# Tuning a nanobody against a mycobacterial DUF4352 protein

A surface of β-strands and loops poses a mixed chemical problem. Its backbone groups need hydrogen-bond partners, its nonpolar side chains need cover, and the charges between them are costly to bury. Here that surface belongs to a DUF4352 domain-containing protein from Mycobacteriaceae, and the binder is a nanobody (VHH). All structures and binding effects below are computed predictions, not laboratory measurements.

Target sequence: MSERSSISSVISAARMATTGDPVDDGSLRFVVTSVGKANMQSDPQPAGVYFIADVNVTNMGKEPRSFDVQNQKLINAAGRKYAAMSADVVAAKLETKTVVVKPGEVIEVAMRFDVPREPKVTEIELHESPTSAGAKVRL

Starting nanobody: QVQLQESGGGLVQPGGSLRLSCAASGSDISNYHVGWYRQPPGKQREWVATITVRGFTYYADSVKGRFAISRDNAKNTVYLQMNDLKPEDTAVYYCNANNVDDDSWGQGTQVTVSS

Predicted structure:
């Protein structure tokens, strides 16, 4: 084994995750299952276009964690970030902005974002907390 | 690329019902958010209903309580059940399958509500 082979493997392993890949931020694990536009003109009407992101959130830790949509960001090609407005939690069938995830619990959420049509959305960044590093997923 | 074909449109009296189908081919519809849109005569296309990959449903105010969107991923098909139809529901109805890079439309099916 050469040093160059080891460096190449590390660079490849650090490549940005894509949809379907589990990613971690702190004690929360996220799997983004889909992201798509929804040209909904519901109340309130969007300033741009609505996107729906479907994410599974797992609490891998031993303490309850609050999952807050305001910490979750869609990122466009210009690097601008847009927070989720709300989430529908599948089990509760209830729109919410926060949900407590018990240790070992998996929740399924659909998050709604209001994002300009241009430039294209390219990434989603998922956070355990407002100050955490976040985990990026390429779209 | 997913390909979409709408069917089930027709002429119906006020108060009647129709079920529209959006049959997908070329890709698995289960990975898409799917919406129904309509274009009334002489007007812009307007959103009617959306069903997400996870099965959450959203409706325009004008159709809430009368229309129901559903998906059958095993049949690669999305449906719009339209009840208590009104003359203002007259339009060409289109389905749309959307993910980040794929924004596919059907050719439409005509719904006419007239006495």

Residues are numbered sequentially along each chain, without an antibody numbering scheme. Every change is made in the binder, and each trial is compared with the reference, the best design so far.

At the start, the binder's CDR1 and CDR3 loops lie along target residues V35 to K37. CDR2 reaches toward target D54, D88 and E108, while framework residues Y37 and W47 meet the loop around target N39.

## Trial 1: Y58->L and N98->H

Y58->L in CDR2 with N98->H in CDR3 scores below the reference. The tyrosine lies against target M40 and hydrogen-bonds to D88, while the asparagine bonds to the backbone of target K37. Leucine lacks the ring and hydroxyl, and histidine is bulkier than asparagine. The variant has no reliable pose, so its contacts are unknown.

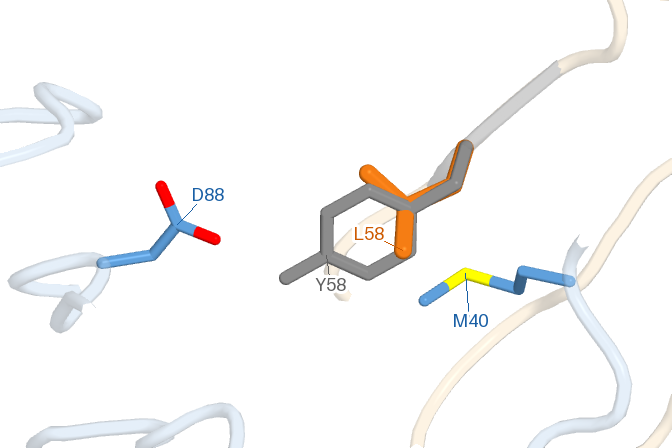
Y58->L near target M40 and D88, overlaid on the earlier pose, with the old side chain gray, the new one orange and target residues blue. Here and below, any dashes link polar atoms that lie close in one sampled model; a bond that most other predictions lack is treated as absent in the text.

## Trial 2: R54->G, N98->R and D103->N

With R54->G in CDR2 and N98->R and D103->N in CDR3, predicted binding is weaker. In the reference, R54 forms a salt bridge with target E108, and D103 forms one with target K37. The changes remove both charges and put a cation where K37 may repel it, although the modelled pose is too uncertain to confirm this.

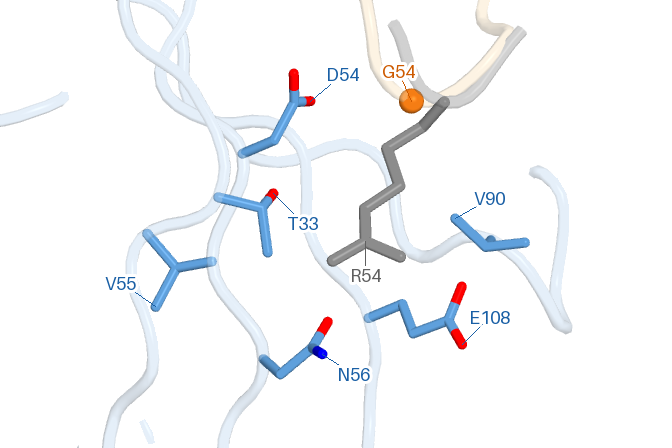
R54->G overlaid on the earlier pose, near target T33, D54, N56 and E108.

## Trial 3: T52->I and Y58->A

The CDR2 pair T52->I and Y58->A is computed to be unfavorable. Binder T52 rests against target I52, so a greasier residue is chemically plausible, but alanine strips away the ring covering target M40. Without a trustworthy pose, the effects cannot be separated.

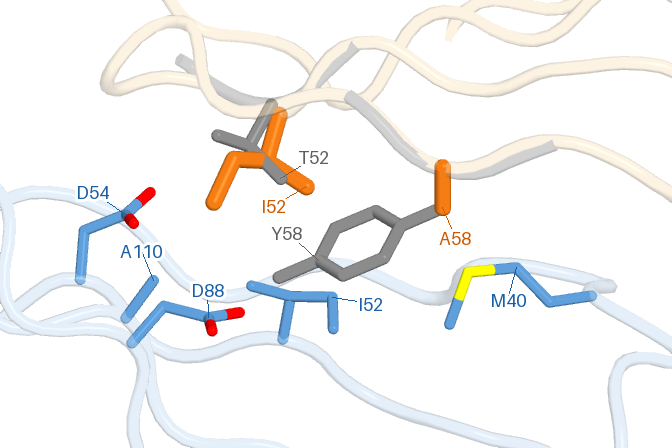
T52->I and Y58->A overlaid on the earlier pose, near target M40, I52 and D88.

## Trial 4: R54->A and Y58->F

Predicted affinity is much higher with R54->A and Y58->F, and this design becomes the reference. Alanine gives up the arginine's salt bridge to target E108 and hydrogen bonds to T33 and N56. In exchange, the binder's T52 and the backbone of V53 and A54 hydrogen-bond to target D54. Phenylalanine stays against target M40 and D88 without the hydroxyl bond.

Removing a long side chain may let CDR2 settle around the aspartate, though either change could contribute.

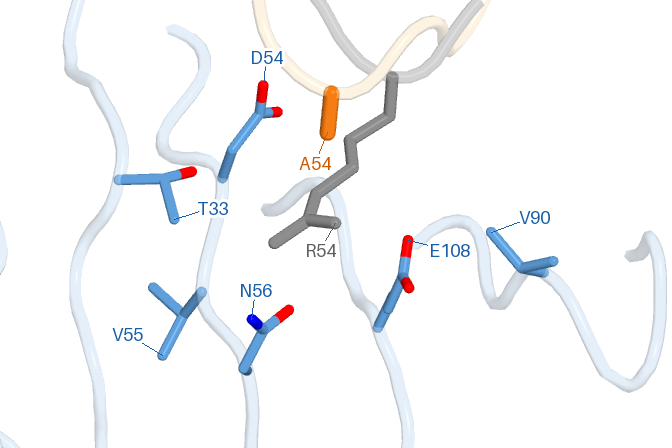
R54->A beside target T33, D54, N56 and E108.

## Trial 5: N99->S

On its own, N99->S in CDR3 scores below the reference. Asparagine only grazes target V35 and G36, and serine does likewise while also brushing K37. These contacts do not explain the loss.

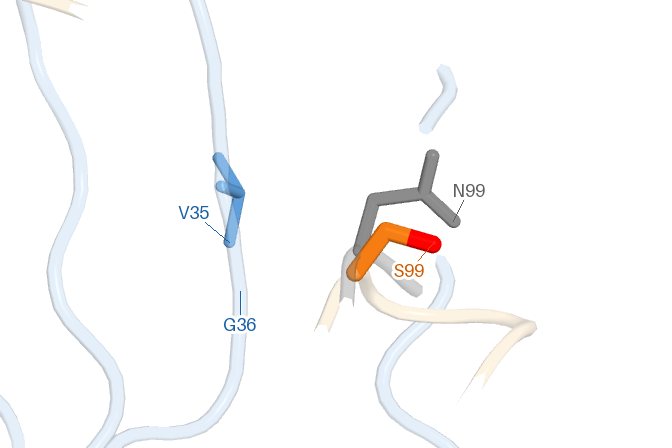
N99->S near target V35 and G36.

## Trial 6: V53->R

V53->R in CDR2 makes predicted binding much weaker. Arginine keeps the contact with target S34 and adds a hydrogen bond to the backbone of T33. However, binder positions 52 to 54 all lose their hydrogen bonds to target D54. The long side chain probably pulls the loop out of place.

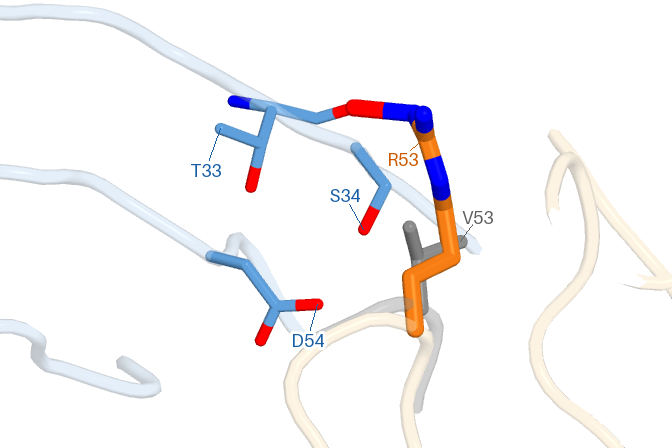
V53->R beside target T33, S34 and D54.

## Trial 7: H33->Y

The CDR1 change H33->Y is computed to be favorable and is carried forward. Histidine lies over target S34, G36 and I52, bonding to the backbone of the latter two. Tyrosine also covers V35, and it hydrogen-bonds to the backbone of target S34, I52 and D54 and to the D54 side chain. Its longer reach and polar tip appear to suit these neighboring strands.

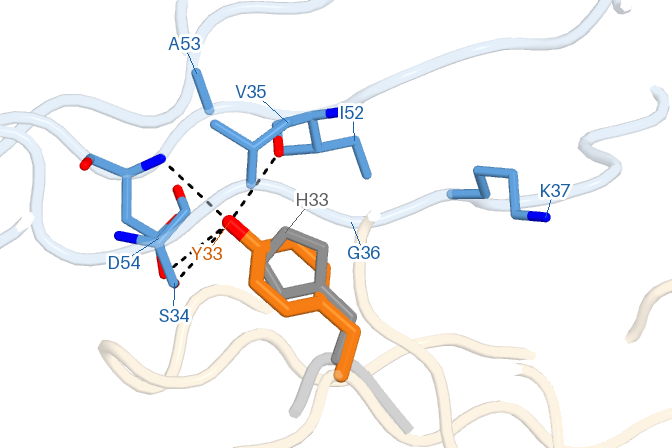
H33->Y among target S34, V35, G36, I52 and D54.

## Trial 8: D103->L

Predicted affinity is lower with D103->L in CDR3. The salt bridge to target K37 disappears, and leucine finds no lasting partner. CDR2 contacts also shift, with binder V53 losing its backbone bond to target D54. The lost charge pairing is a likely cause.

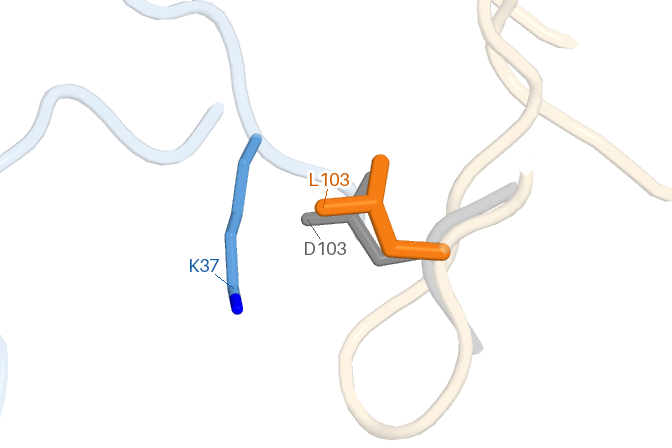
D103->L near target K37.

## Trial 9: N98->D and D101->L

Together, N98->D and D101->L in CDR3 score far below the reference. D98 keeps the backbone bond to target K37 and adds a salt bridge with it. Leucine, however, only skims target K120, with which D101 forms a salt bridge. That loss is the likelier culprit, though it is not tested alone.

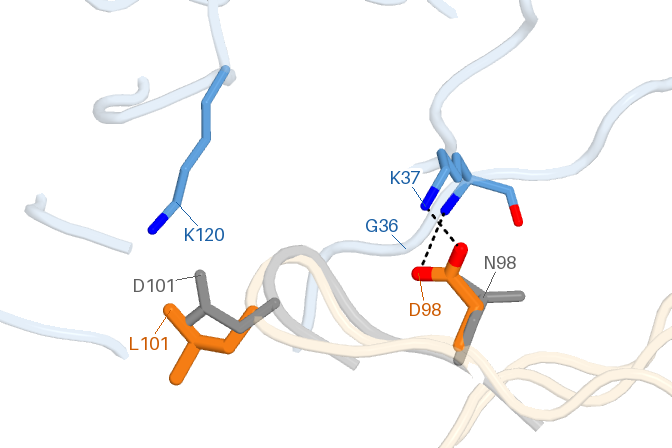
N98->D and D101->L near target G36, K37 and K120.

## Trial 10: Y33->L and T50->W

Combining Y33->L in CDR1 with T50->W in CDR2 is computed to be highly unfavorable. Leucine touches target G36 and I52 but makes none of tyrosine's hydrogen bonds. Tryptophan extends beyond threonine's contact with target A38 to M40, Y50 and I52, while binder F58 loses M40 and I52. The large ring seems to displace its neighbor.

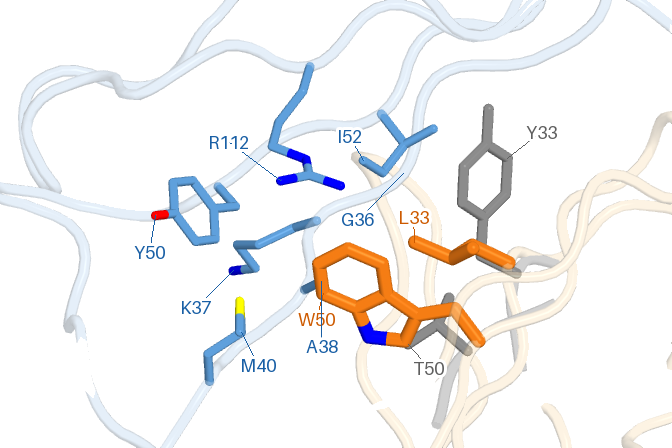
Y33->L and T50->W near target G36, A38, M40, Y50 and I52.

## Trial 11: T50->L and V53->T

The CDR2 changes T50->L and V53->T give weaker predicted binding. Leucine touches target A38 just as threonine does. T53 hydrogen-bonds to target S34 and D54, where valine bonds to D54 through its backbone. The contacts offer no clear reason for the decline.

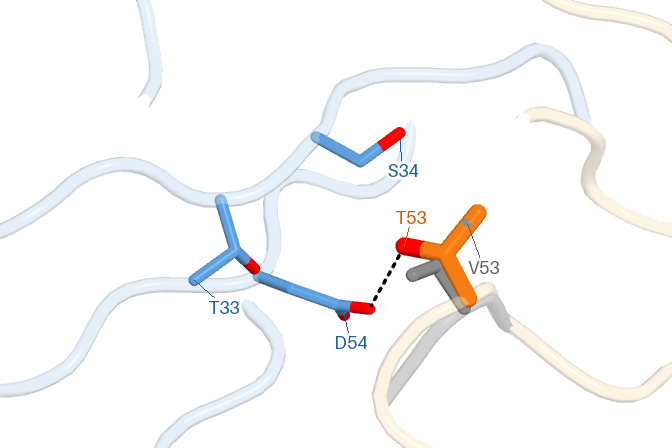
V53->T beside target T33, S34 and D54.

## Trial 12: T50->Q and F58->Y

With T50->Q and F58->Y in CDR2, predicted affinity is lower. Glutamine keeps the contact with target A38, and tyrosine regains the hydrogen bond to target D88. Shielding these polar groups from water may cost more than they return, but neither change is isolated.

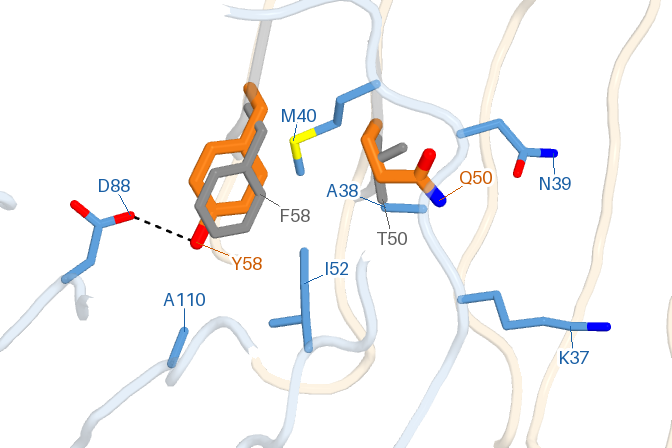
F58->Y and T50->Q near target A38, M40, I52 and D88.

## Trial 13: F56->V and N99->T

F56->V in CDR2 plus N99->T in CDR3 scores far below the reference. Phenylalanine spans target D88 to V90 and E108 to A110, whereas valine reaches only D88, V90 and A110. Binder V53 also loses its bond to target D54. Position 99 stays peripheral, so the missing ring is the more evident explanation.

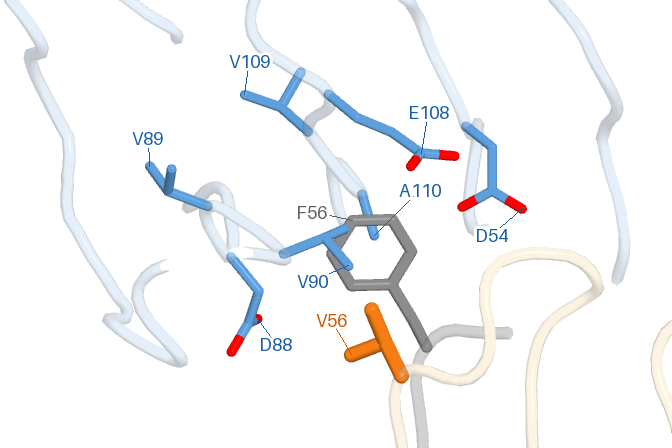
F56->V against target D88, V89, V90, E108, V109 and A110.

## Trial 14: A54->N and N98->W

Predicted binding is much weaker for A54->N in CDR2 with N98->W in CDR3. Both enlarge residues that sit close to the target, beside its D54 and K37 respectively. Crowding is plausible, but no dependable pose emerges to show it.

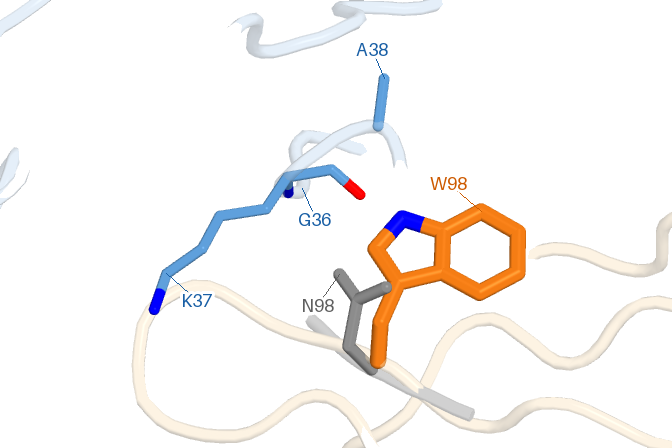
N98->W near target G36, K37 and A38.

## Trial 15: Y33->H, V53->G and N98->D

The combination of Y33->H, V53->G and N98->D, one in each CDR, scores above the reference and replaces it. Histidine gives up tyrosine's bonds to target S34 and D54 but bonds to the backbone of G36 and I52. Glycine loses contact with target S34 while keeping the backbone bond to D54. D98 adds a salt bridge to target K37, this time with binder D101 intact.

The added charge pair and a more pliable CDR2 may both help. Histidine does not necessarily contribute, since tyrosine scores higher when changed alone in trial 7.

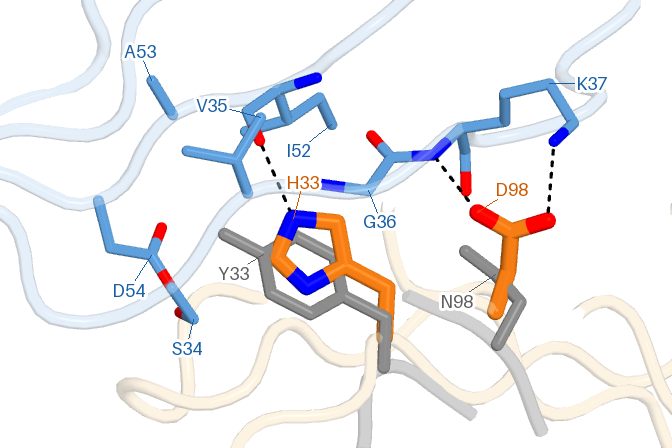
Y33->H and N98->D near target S34, G36, K37, I52 and D54.

## Trial 16: D98->N and V100->L

D98->N with V100->L in CDR3 leaves predicted affinity about the same, and the reference stays. Asparagine loses the salt bridge to target K37 but retains the backbone bond. Leucine remains on target V35 and trades K120 and V121 for F51 and L139. The effects may cancel, or both may be small.

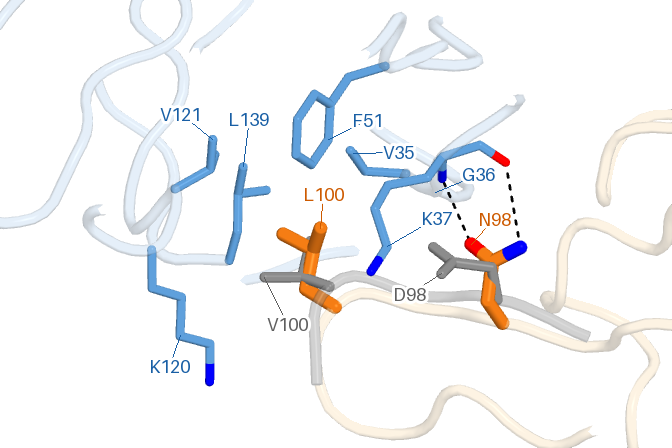
V100->L and D98->N near target V35, K37, F51, K120, V121 and L139.

## Trial 17: D98->E and V100->E

The CDR3 pair D98->E and V100->E is computed to be strongly unfavorable. The longer E98 keeps the salt bridge to target K37 but loses the backbone bond. E100 puts a charge against nonpolar target V35 and L139, and binder D101 loses its salt bridge to K120. Both side chains seem poorly matched to their surroundings.

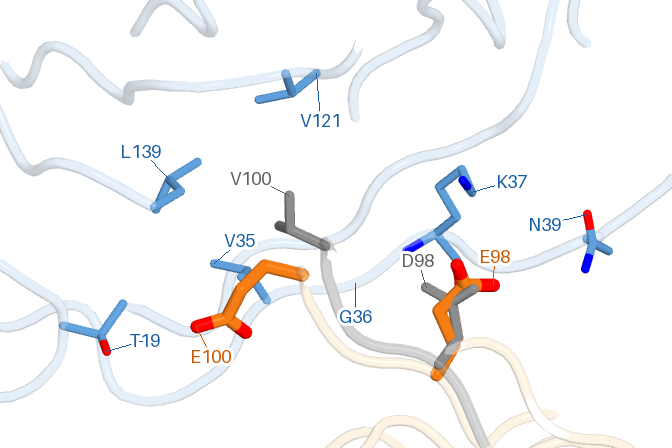
D98->E and V100->E near target V35, K37, V121 and L139.

## The final design

The best design comes from trial 15. It carries V53->G, R54->A, Y58->F and N98->D, scores far above the start, and has a confidently modelled interface.

Final nanobody: QVQLQESGGGLVQPGGSLRLSCAASGSDISNYHVGWYRQPPGKQREWVATITGAGFTFYADSVKGRFAISRDNAKNTVYLQMNDLKPEDTAVYYCNADNVDDDSWGQGTQVTVSS

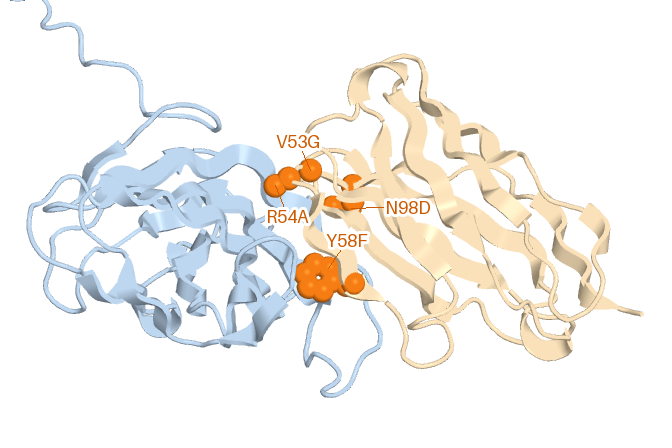
The final complex, with the target pale blue, the binder pale orange and side chains that differ from the start as orange spheres.

## What this target wants

The predictions favor a compact CDR2 turn, with binder T52, G53 and A54 hydrogen-bonding to target D54. Beside it, phenylalanines at 56 and 58 cover the patches around target V90 and M40. Binder position 33 suits a hydrogen-bonding ring, histidine or tyrosine. Framework Y37 and W47 meet the target's N39 loop, though neither is varied.

In CDR3, the predictions favor aspartate or asparagine at 98 for the backbone of target K37, valine or leucine at 100 against target V35, and aspartate at 101 for target K120. Binder N99 and D103 are best left in place.

The clearest single change to avoid is arginine at 53. With less certainty, because they come from combined changes, the predictions also disfavor larger residues at 50 and 98, losing the rings at 33, 56 or 58, and a charge at 100.